Side-chain substitutions in a nanobody directed at an Aerococcus YokE-like PH domain-containing protein

The target, a YokE-like PH domain-containing protein from Aerococcus or possibly one domain of it, has the sequence: MNEALKIENINKFFDEIGKPVSTNFVYGYEDPKNSSFLLLGSLSVIDQKYYIAAFFENEIVLAPLTRTGKFQGNYISIPQNQIKDIRVKKGLIQYKVIIDIDNQKYILKCNKFIFNIPWQKENIQHLENNAWYIK

The binder, a nanobody (VHH), starts as: EVQLVESGGGLVQPGGSLRLSCAASGRNFSSWSVGWFRQAPGKGRELVASISGGDDKTYYPDSVEGRFTISRDNAKRMVYLQMNSLRAEDTAVYYCAALVPREKGRLTLYWGQGTQVTVSS

In silico complex, binder last:
């Protein structure tokens, strides 16, 4: 069981960093072939490609998860003024959240159906319907 | 406050070598994780080497392993990329990038401006 994927643990992490969440977050992973996110994975000193991504009015927060699905206490902030566009591309089994930053694209893959994560589908829909930086 | 400036790029023949340098400014450089990325025309940026803050663990993709070596000098706030056995497909703009620890677990990503490496006969 992934501890970080329980809503209580997600709320706890984001409360502790002073950035409380409601439905403005998703669970996703980077494609191993996506060079835009390799720095984040490699520089975190862990073999983990998974994140909780939270979307705030003034920033996007990427919180990397360990292989066992736990928060590590660190996170990456992408300020809104560096973000040119956020798009959602719907696939058959997953959504792609595409974040354009200057001349770089970051692609977060979000599976539609994840066992024991009932909030994921709902949160993706809320973010898509309400623009991807609503708190 | 944080700046990264690359140097050492140039024109080199296949099979040759180059050493890139990344000069960093800022506090607590030894805790920064630093990587080298490259971007060929019409392609996305790809990681070619990284070195973790604190423990200096290195990481290389298969395409450059055995040919490229990343190293750092914390006293001089420098990161180096030694590139050996260069090939035409190594031609790209090379960027230095850093994840810099901030308050309460926050990491901020910084990029340098890039230095051109051209491998051509």

The site combines a largely hydrophobic stretch of the target around Leu38, Leu39 and Leu40 with a strand carrying Tyr75, Ile76 and Ser77, and another carrying Gln104. Both chains are numbered sequentially, without an antibody scheme. Every structure and binding effect described here is computed rather than measured.

Initially, binder Gly105 and Leu107 in CDR3 pair their backbones with target Tyr75, while framework Arg45 and Leu47 rest on target Gln104 and Leu38, respectively. Each mutant is made from, and compared with, the working design, meaning the best sequence so far.

K57G, in CDR2, is predicted to be harmless. Binder Lys57 only grazes target Val45, and glycine has no lasting contact, so there is probably little to lose. Binder Trp111 comes to rest on target Gln104, but the working design stays as it is.

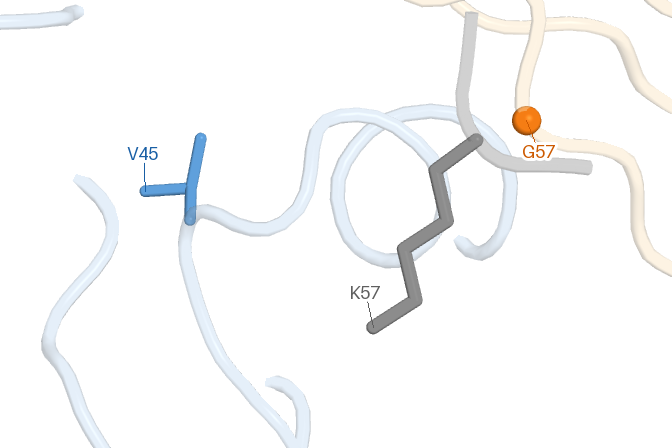
K57G beside target Val45, with the old side chain in gray, the new residue in orange and the target in blue. Dashes in these pictures mark polar contacts in a single prediction; some don't hold up in repeat predictions, and the text doesn't count them.

With R106K, in CDR3, the modelled interaction is essentially unchanged. Lysine keeps the positive charge and the packing against target Tyr75, adding Ser77, while binder Trp111 again meets target Gln104. Either long side chain seems to serve, and arginine is retained.

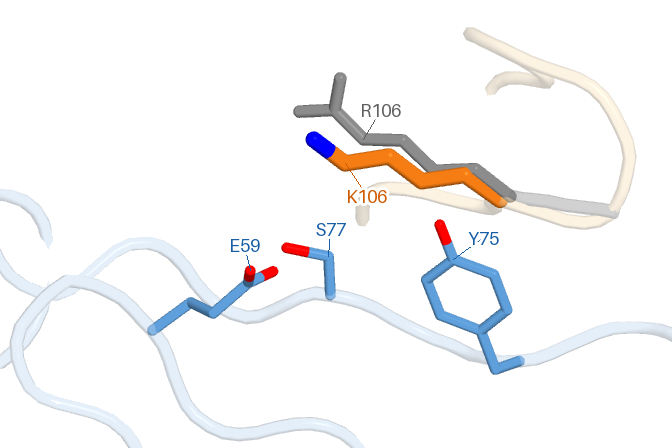
R106K with target Glu59, Tyr75 and Ser77.

The CDR3 substitution L99T is predicted to be helpful. Leucine packs against target Leu40, Leu43 and Ile76, whereas threonine only brushes Leu38, Leu39 and Leu40. However, the binder shifts: its Arg45 hydrogen-bonds to the backbone of target Lys105, and its Arg106 and Trp111 settle on target Ser77 and Gln104. The smaller residue may allow a better fit elsewhere. Thr99 enters the working design.

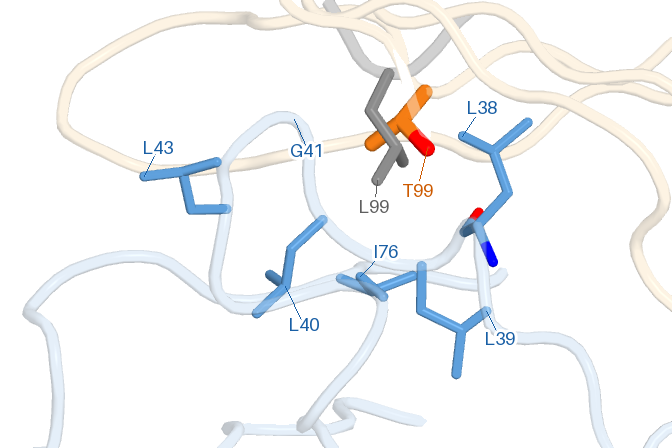
L99T with target Leu38, Leu39, Leu40, Leu43 and Ile76.

T108Y, also in CDR3, makes the modelled interaction much weaker. Binder Thr108 lightly touches target Ser77, and with tyrosine the binder cannot be placed reliably. The ring may be too bulky, although no dependable contacts confirm this. The mutant is discarded.

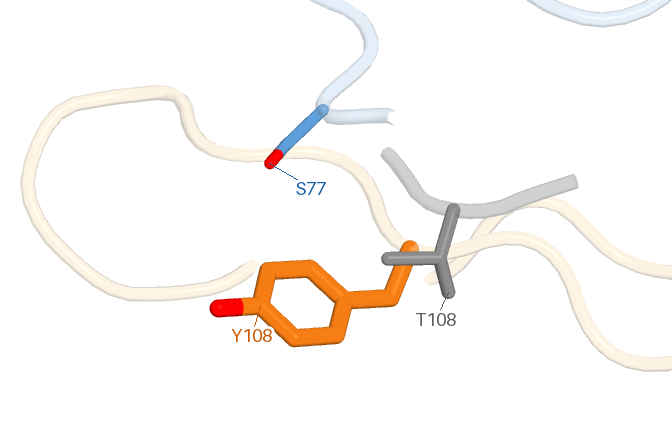
T108Y next to target Ser77.

In CDR1, S33T is predicted to be harmless. Serine skims target Leu38, Gly41 and Ser42, while threonine lies against Leu39 and hydrogen-bonds to the Gly41 backbone. The contacts do not explain why this brings no gain, and Ser33 stays.

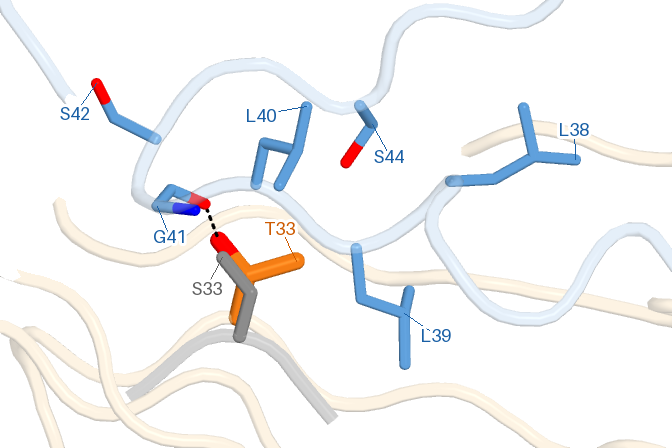
S33T with target Leu38, Leu39, Leu40, Gly41 and Ser42.

L107Q is predicted to be very harmful. In the working design, Leu107 sits against target Leu40, Asn74, Tyr75 and Ile76, and its backbone pairs with those of Tyr75 and Ser77. Glutamine yields no trustworthy complex, plausibly because a polar amide is costly to bury among these mostly hydrophobic neighbours. Leucine is kept.

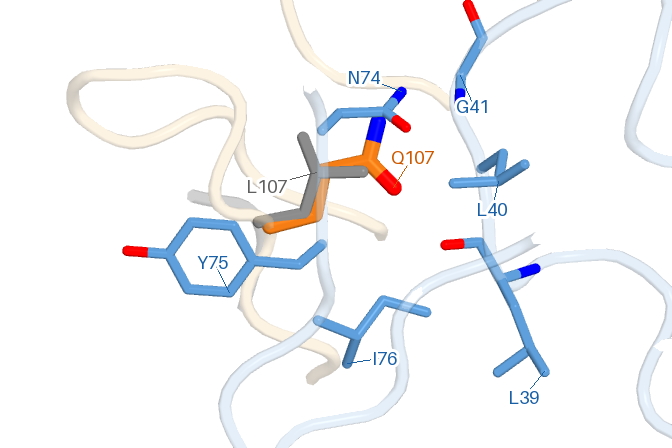
L107Q laid onto the working design's pose, with target Leu40, Asn74, Tyr75 and Ile76.

With L107R, the modelled interaction gets much weaker. Again no reliable binding mode replaces the leucine's packing and strand pairing, so the mutant is dropped. Together, the two substitutions suggest that this position needs a nonpolar side chain, which may also hold the backbone against the target strand.

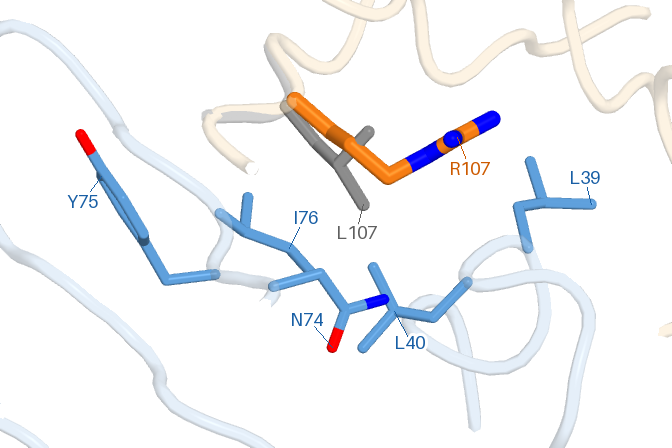
L107R with target Leu39, Leu40, Asn74, Tyr75 and Ile76.

S50D, in CDR2, strengthens the modelled interaction. Serine has no persistent partner, but aspartate packs against target Leu40 and hydrogen-bonds to the Gly41 backbone. Binder Ser33 and Phe37 also close in on target Leu40. A carboxylate readily accepts hydrogen bonds from backbone NH groups, and here it may pin the loop so that the binder can surround the leucine. Asp50 joins Thr99 in the working design.

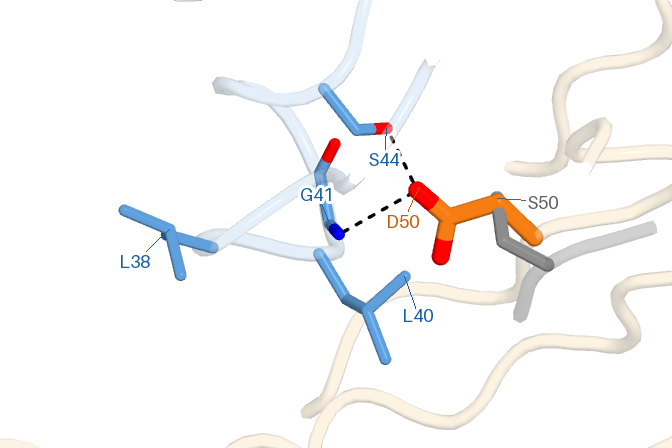
S50D with target Leu38, Leu40, Gly41 and Ser44.

A97P, at the base of CDR3, is predicted to be harmful. Alanine and proline both make only glancing contact with target Leu40, so the interface offers no explanation. Proline lacks a backbone NH and may distort the strand leading into the loop. Ala97 remains.

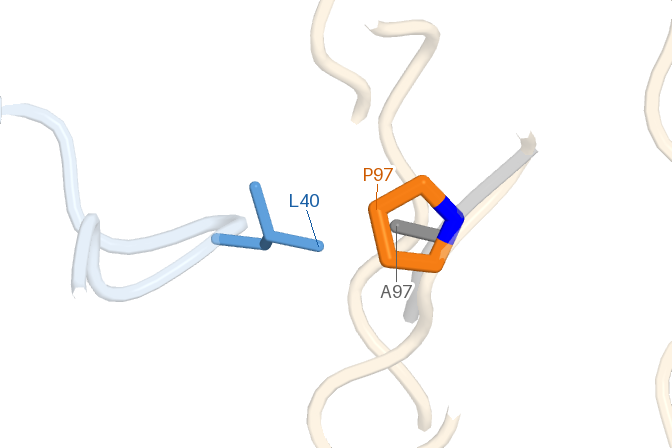
A97P near target Leu40.

The modelled interaction gets stronger with T108V. Where threonine merely grazes target Ser77, valine packs against Pro79. Elsewhere, binder Arg45 trades packing on target Gln104 for Asn34, binder Leu47 meets target Leu39, and binder Arg106 approaches the similarly charged target Lys19. Binder Ser52 loses its hydrogen bond to the target Ser42 backbone, and binder Tyr59 leaves target Ile46. Replacing a hydroxyl with a methyl probably suits the nonpolar proline ring without adding tyrosine's bulk. Val108 is carried forward.

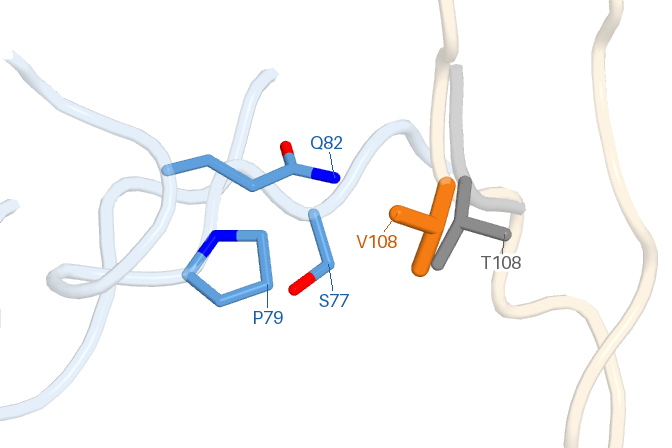
T108V with target Ser77, Pro79 and Gln82.

G105Y is predicted to be severely harmful. Binder Gly105 pairs its backbone with target Tyr75, whereas the mutant has no well-defined position on the target. The loop may need a conformation that glycine adopts easily, or lack room for a ring. Glycine is retained.

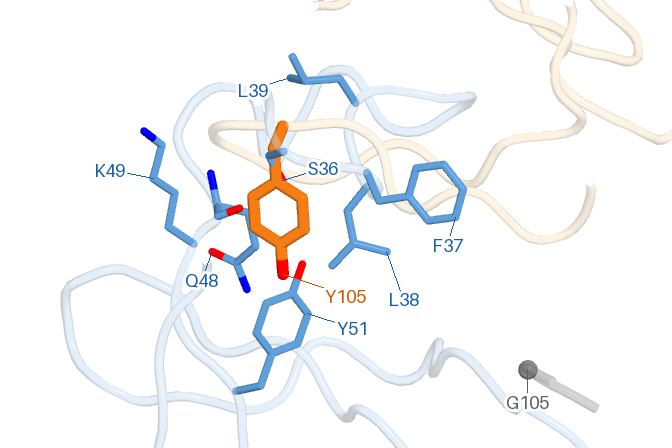
G105Y laid onto the working design's pose, with target Phe37, Leu38, Leu39, Gln48, Lys49 and Tyr51.

At the neighbouring position, K104W greatly weakens the modelled interaction. Binder Lys104 scarcely touches target Tyr75, yet with tryptophan no credible complex emerges. So slight a contact cannot account for the loss; perhaps a large aromatic group alters the shape of CDR3. The mutant is set aside.

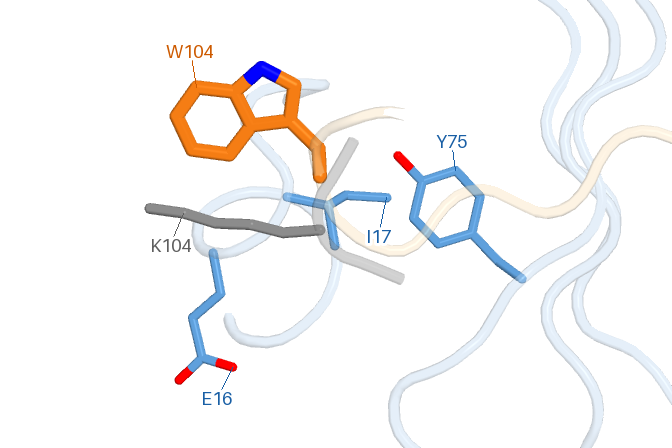
K104W laid onto the working design's pose, with target Glu16, Ile17 and Tyr75.

K57R is predicted to be harmless. Lysine now has no stable target contact, while arginine hydrogen-bonds to the backbone of target Gly41. Since glycine was also neutral, this position appears to contribute little, and Lys57 stays.

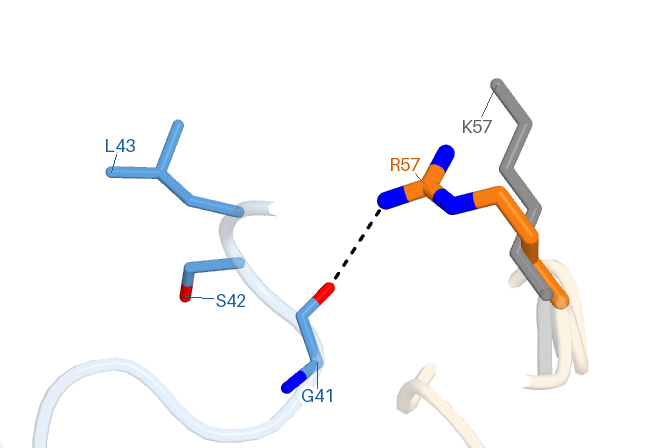
K57R with target Gly41, Ser42 and Leu43.

For V108Q, the modelled interaction gets weaker. Valine's packing on target Pro79 gives way to faint contact with Ser77 and Pro79. Binder Arg106 escapes the like charge of target Lys19 but loses a hydrogen bond to target Ser77. Taken with threonine and tyrosine, glutamine suggests a preference for a compact, nonpolar side chain. Valine is kept.

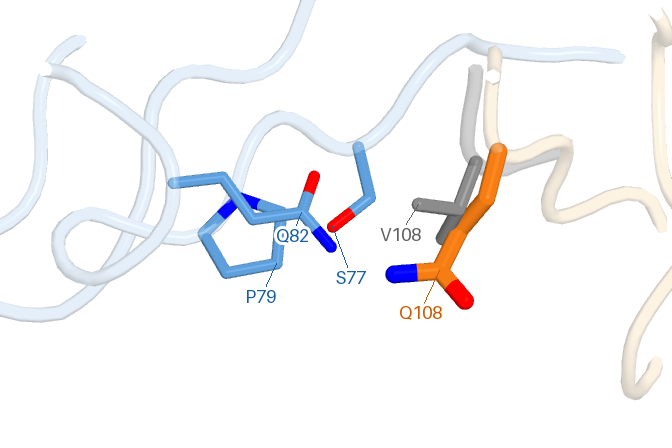
V108Q with target Ser77, Pro79 and Gln82.

L109K, in CDR3, is predicted to be highly harmful. Leucine lies against target Phe37 and Tyr106, with its backbone hydrogen-bonded to target Gln82. The mutant sits differently on the target, its lysine against Leu40, possibly because a charge is poorly accommodated beside the aromatic rings. It is not adopted.

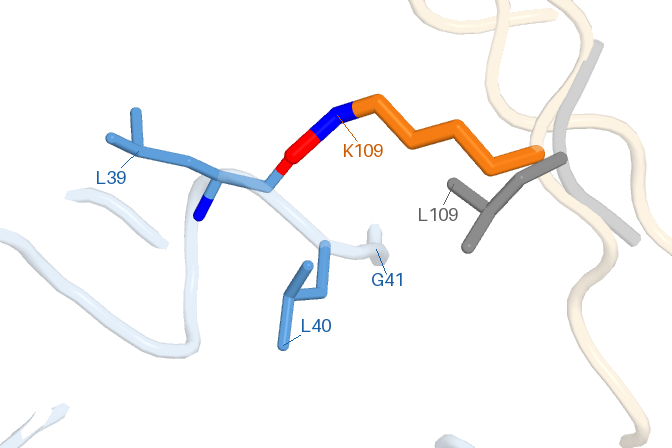
L109K with the earlier binder laid onto the mutant's pose, beside target Leu39, Leu40 and Gly41.

L109F weakens the modelled interaction. The backbone bond to target Gln82 survives, but the ring packs against target Leu38 and Leu40 instead of Phe37 and Tyr106. Binder Arg45 loses its hold on target Asn34 and Ser35 and leans on Gln104. New contacts from binder Thr99 to the target Leu40 backbone and from binder Trp111 to target Asp102 apparently do not compensate. Shape therefore seems to matter as well as hydrophobicity, and Leu109 remains.

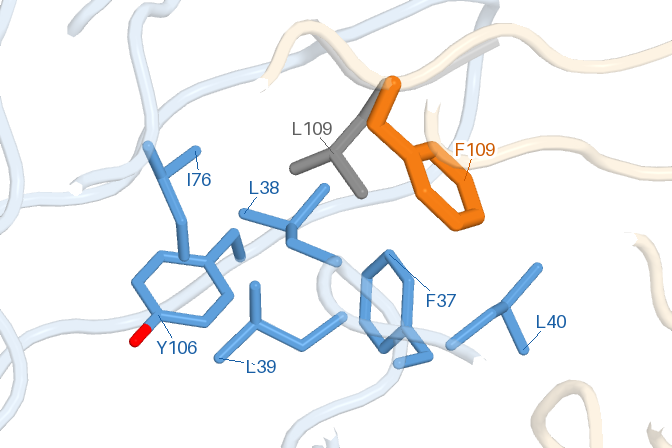
L109F with target Phe37, Leu38, Leu40 and Tyr106.

The best design overall is S50D/L99T/T108V, with a confidently modelled interface and a predicted interaction much stronger than at the start. Its sequence is: EVQLVESGGGLVQPGGSLRLSCAASGRNFSSWSVGWFRQAPGKGRELVADISGGDDKTYYPDSVEGRFTISRDNAKRMVYLQMNSLRAEDTAVYYCAATVPREKGRLVLYWGQGTQVTVSS

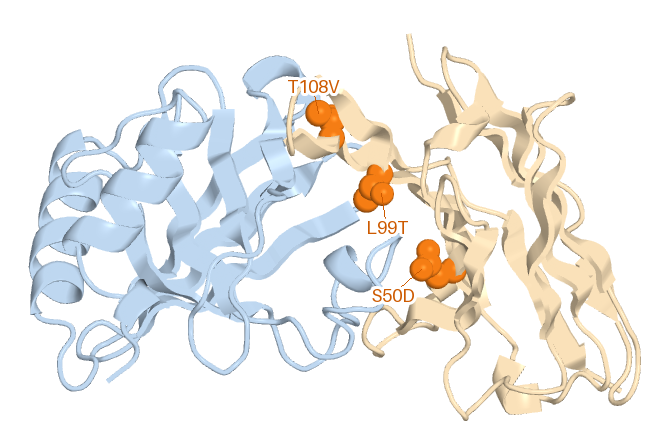
The whole complex, with the target in pale blue, the binder in pale orange and the S50D/L99T/T108V side chains as orange spheres.

The predictions favor a binder whose CDR3 backbone, at Gly105 and Leu107, pairs with the target strand at Tyr75 and Ser77. Alongside, they favor arginine or lysine at 106, a compact nonpolar valine at 108 against target Pro79, and leucine at 109 against target Phe37 and Tyr106. Target Leu40 is best surrounded by binder Ser33, Phe37, a small Thr99 and an Asp50 that hydrogen-bonds to the target Gly41 backbone. The framework extends the interface, with Arg45 reaching target Asn34, Ser35, Gln104 and Lys105, and Trp111 lying on target Gln104 and Tyr106.

Binder position 57 appears tolerant, and position 33 accepts threonine. The predictions argue against polar or charged residues at 107, long or bulky ones at 108, lysine or phenylalanine at 109, large aromatics at 104 and 105, and proline at 97.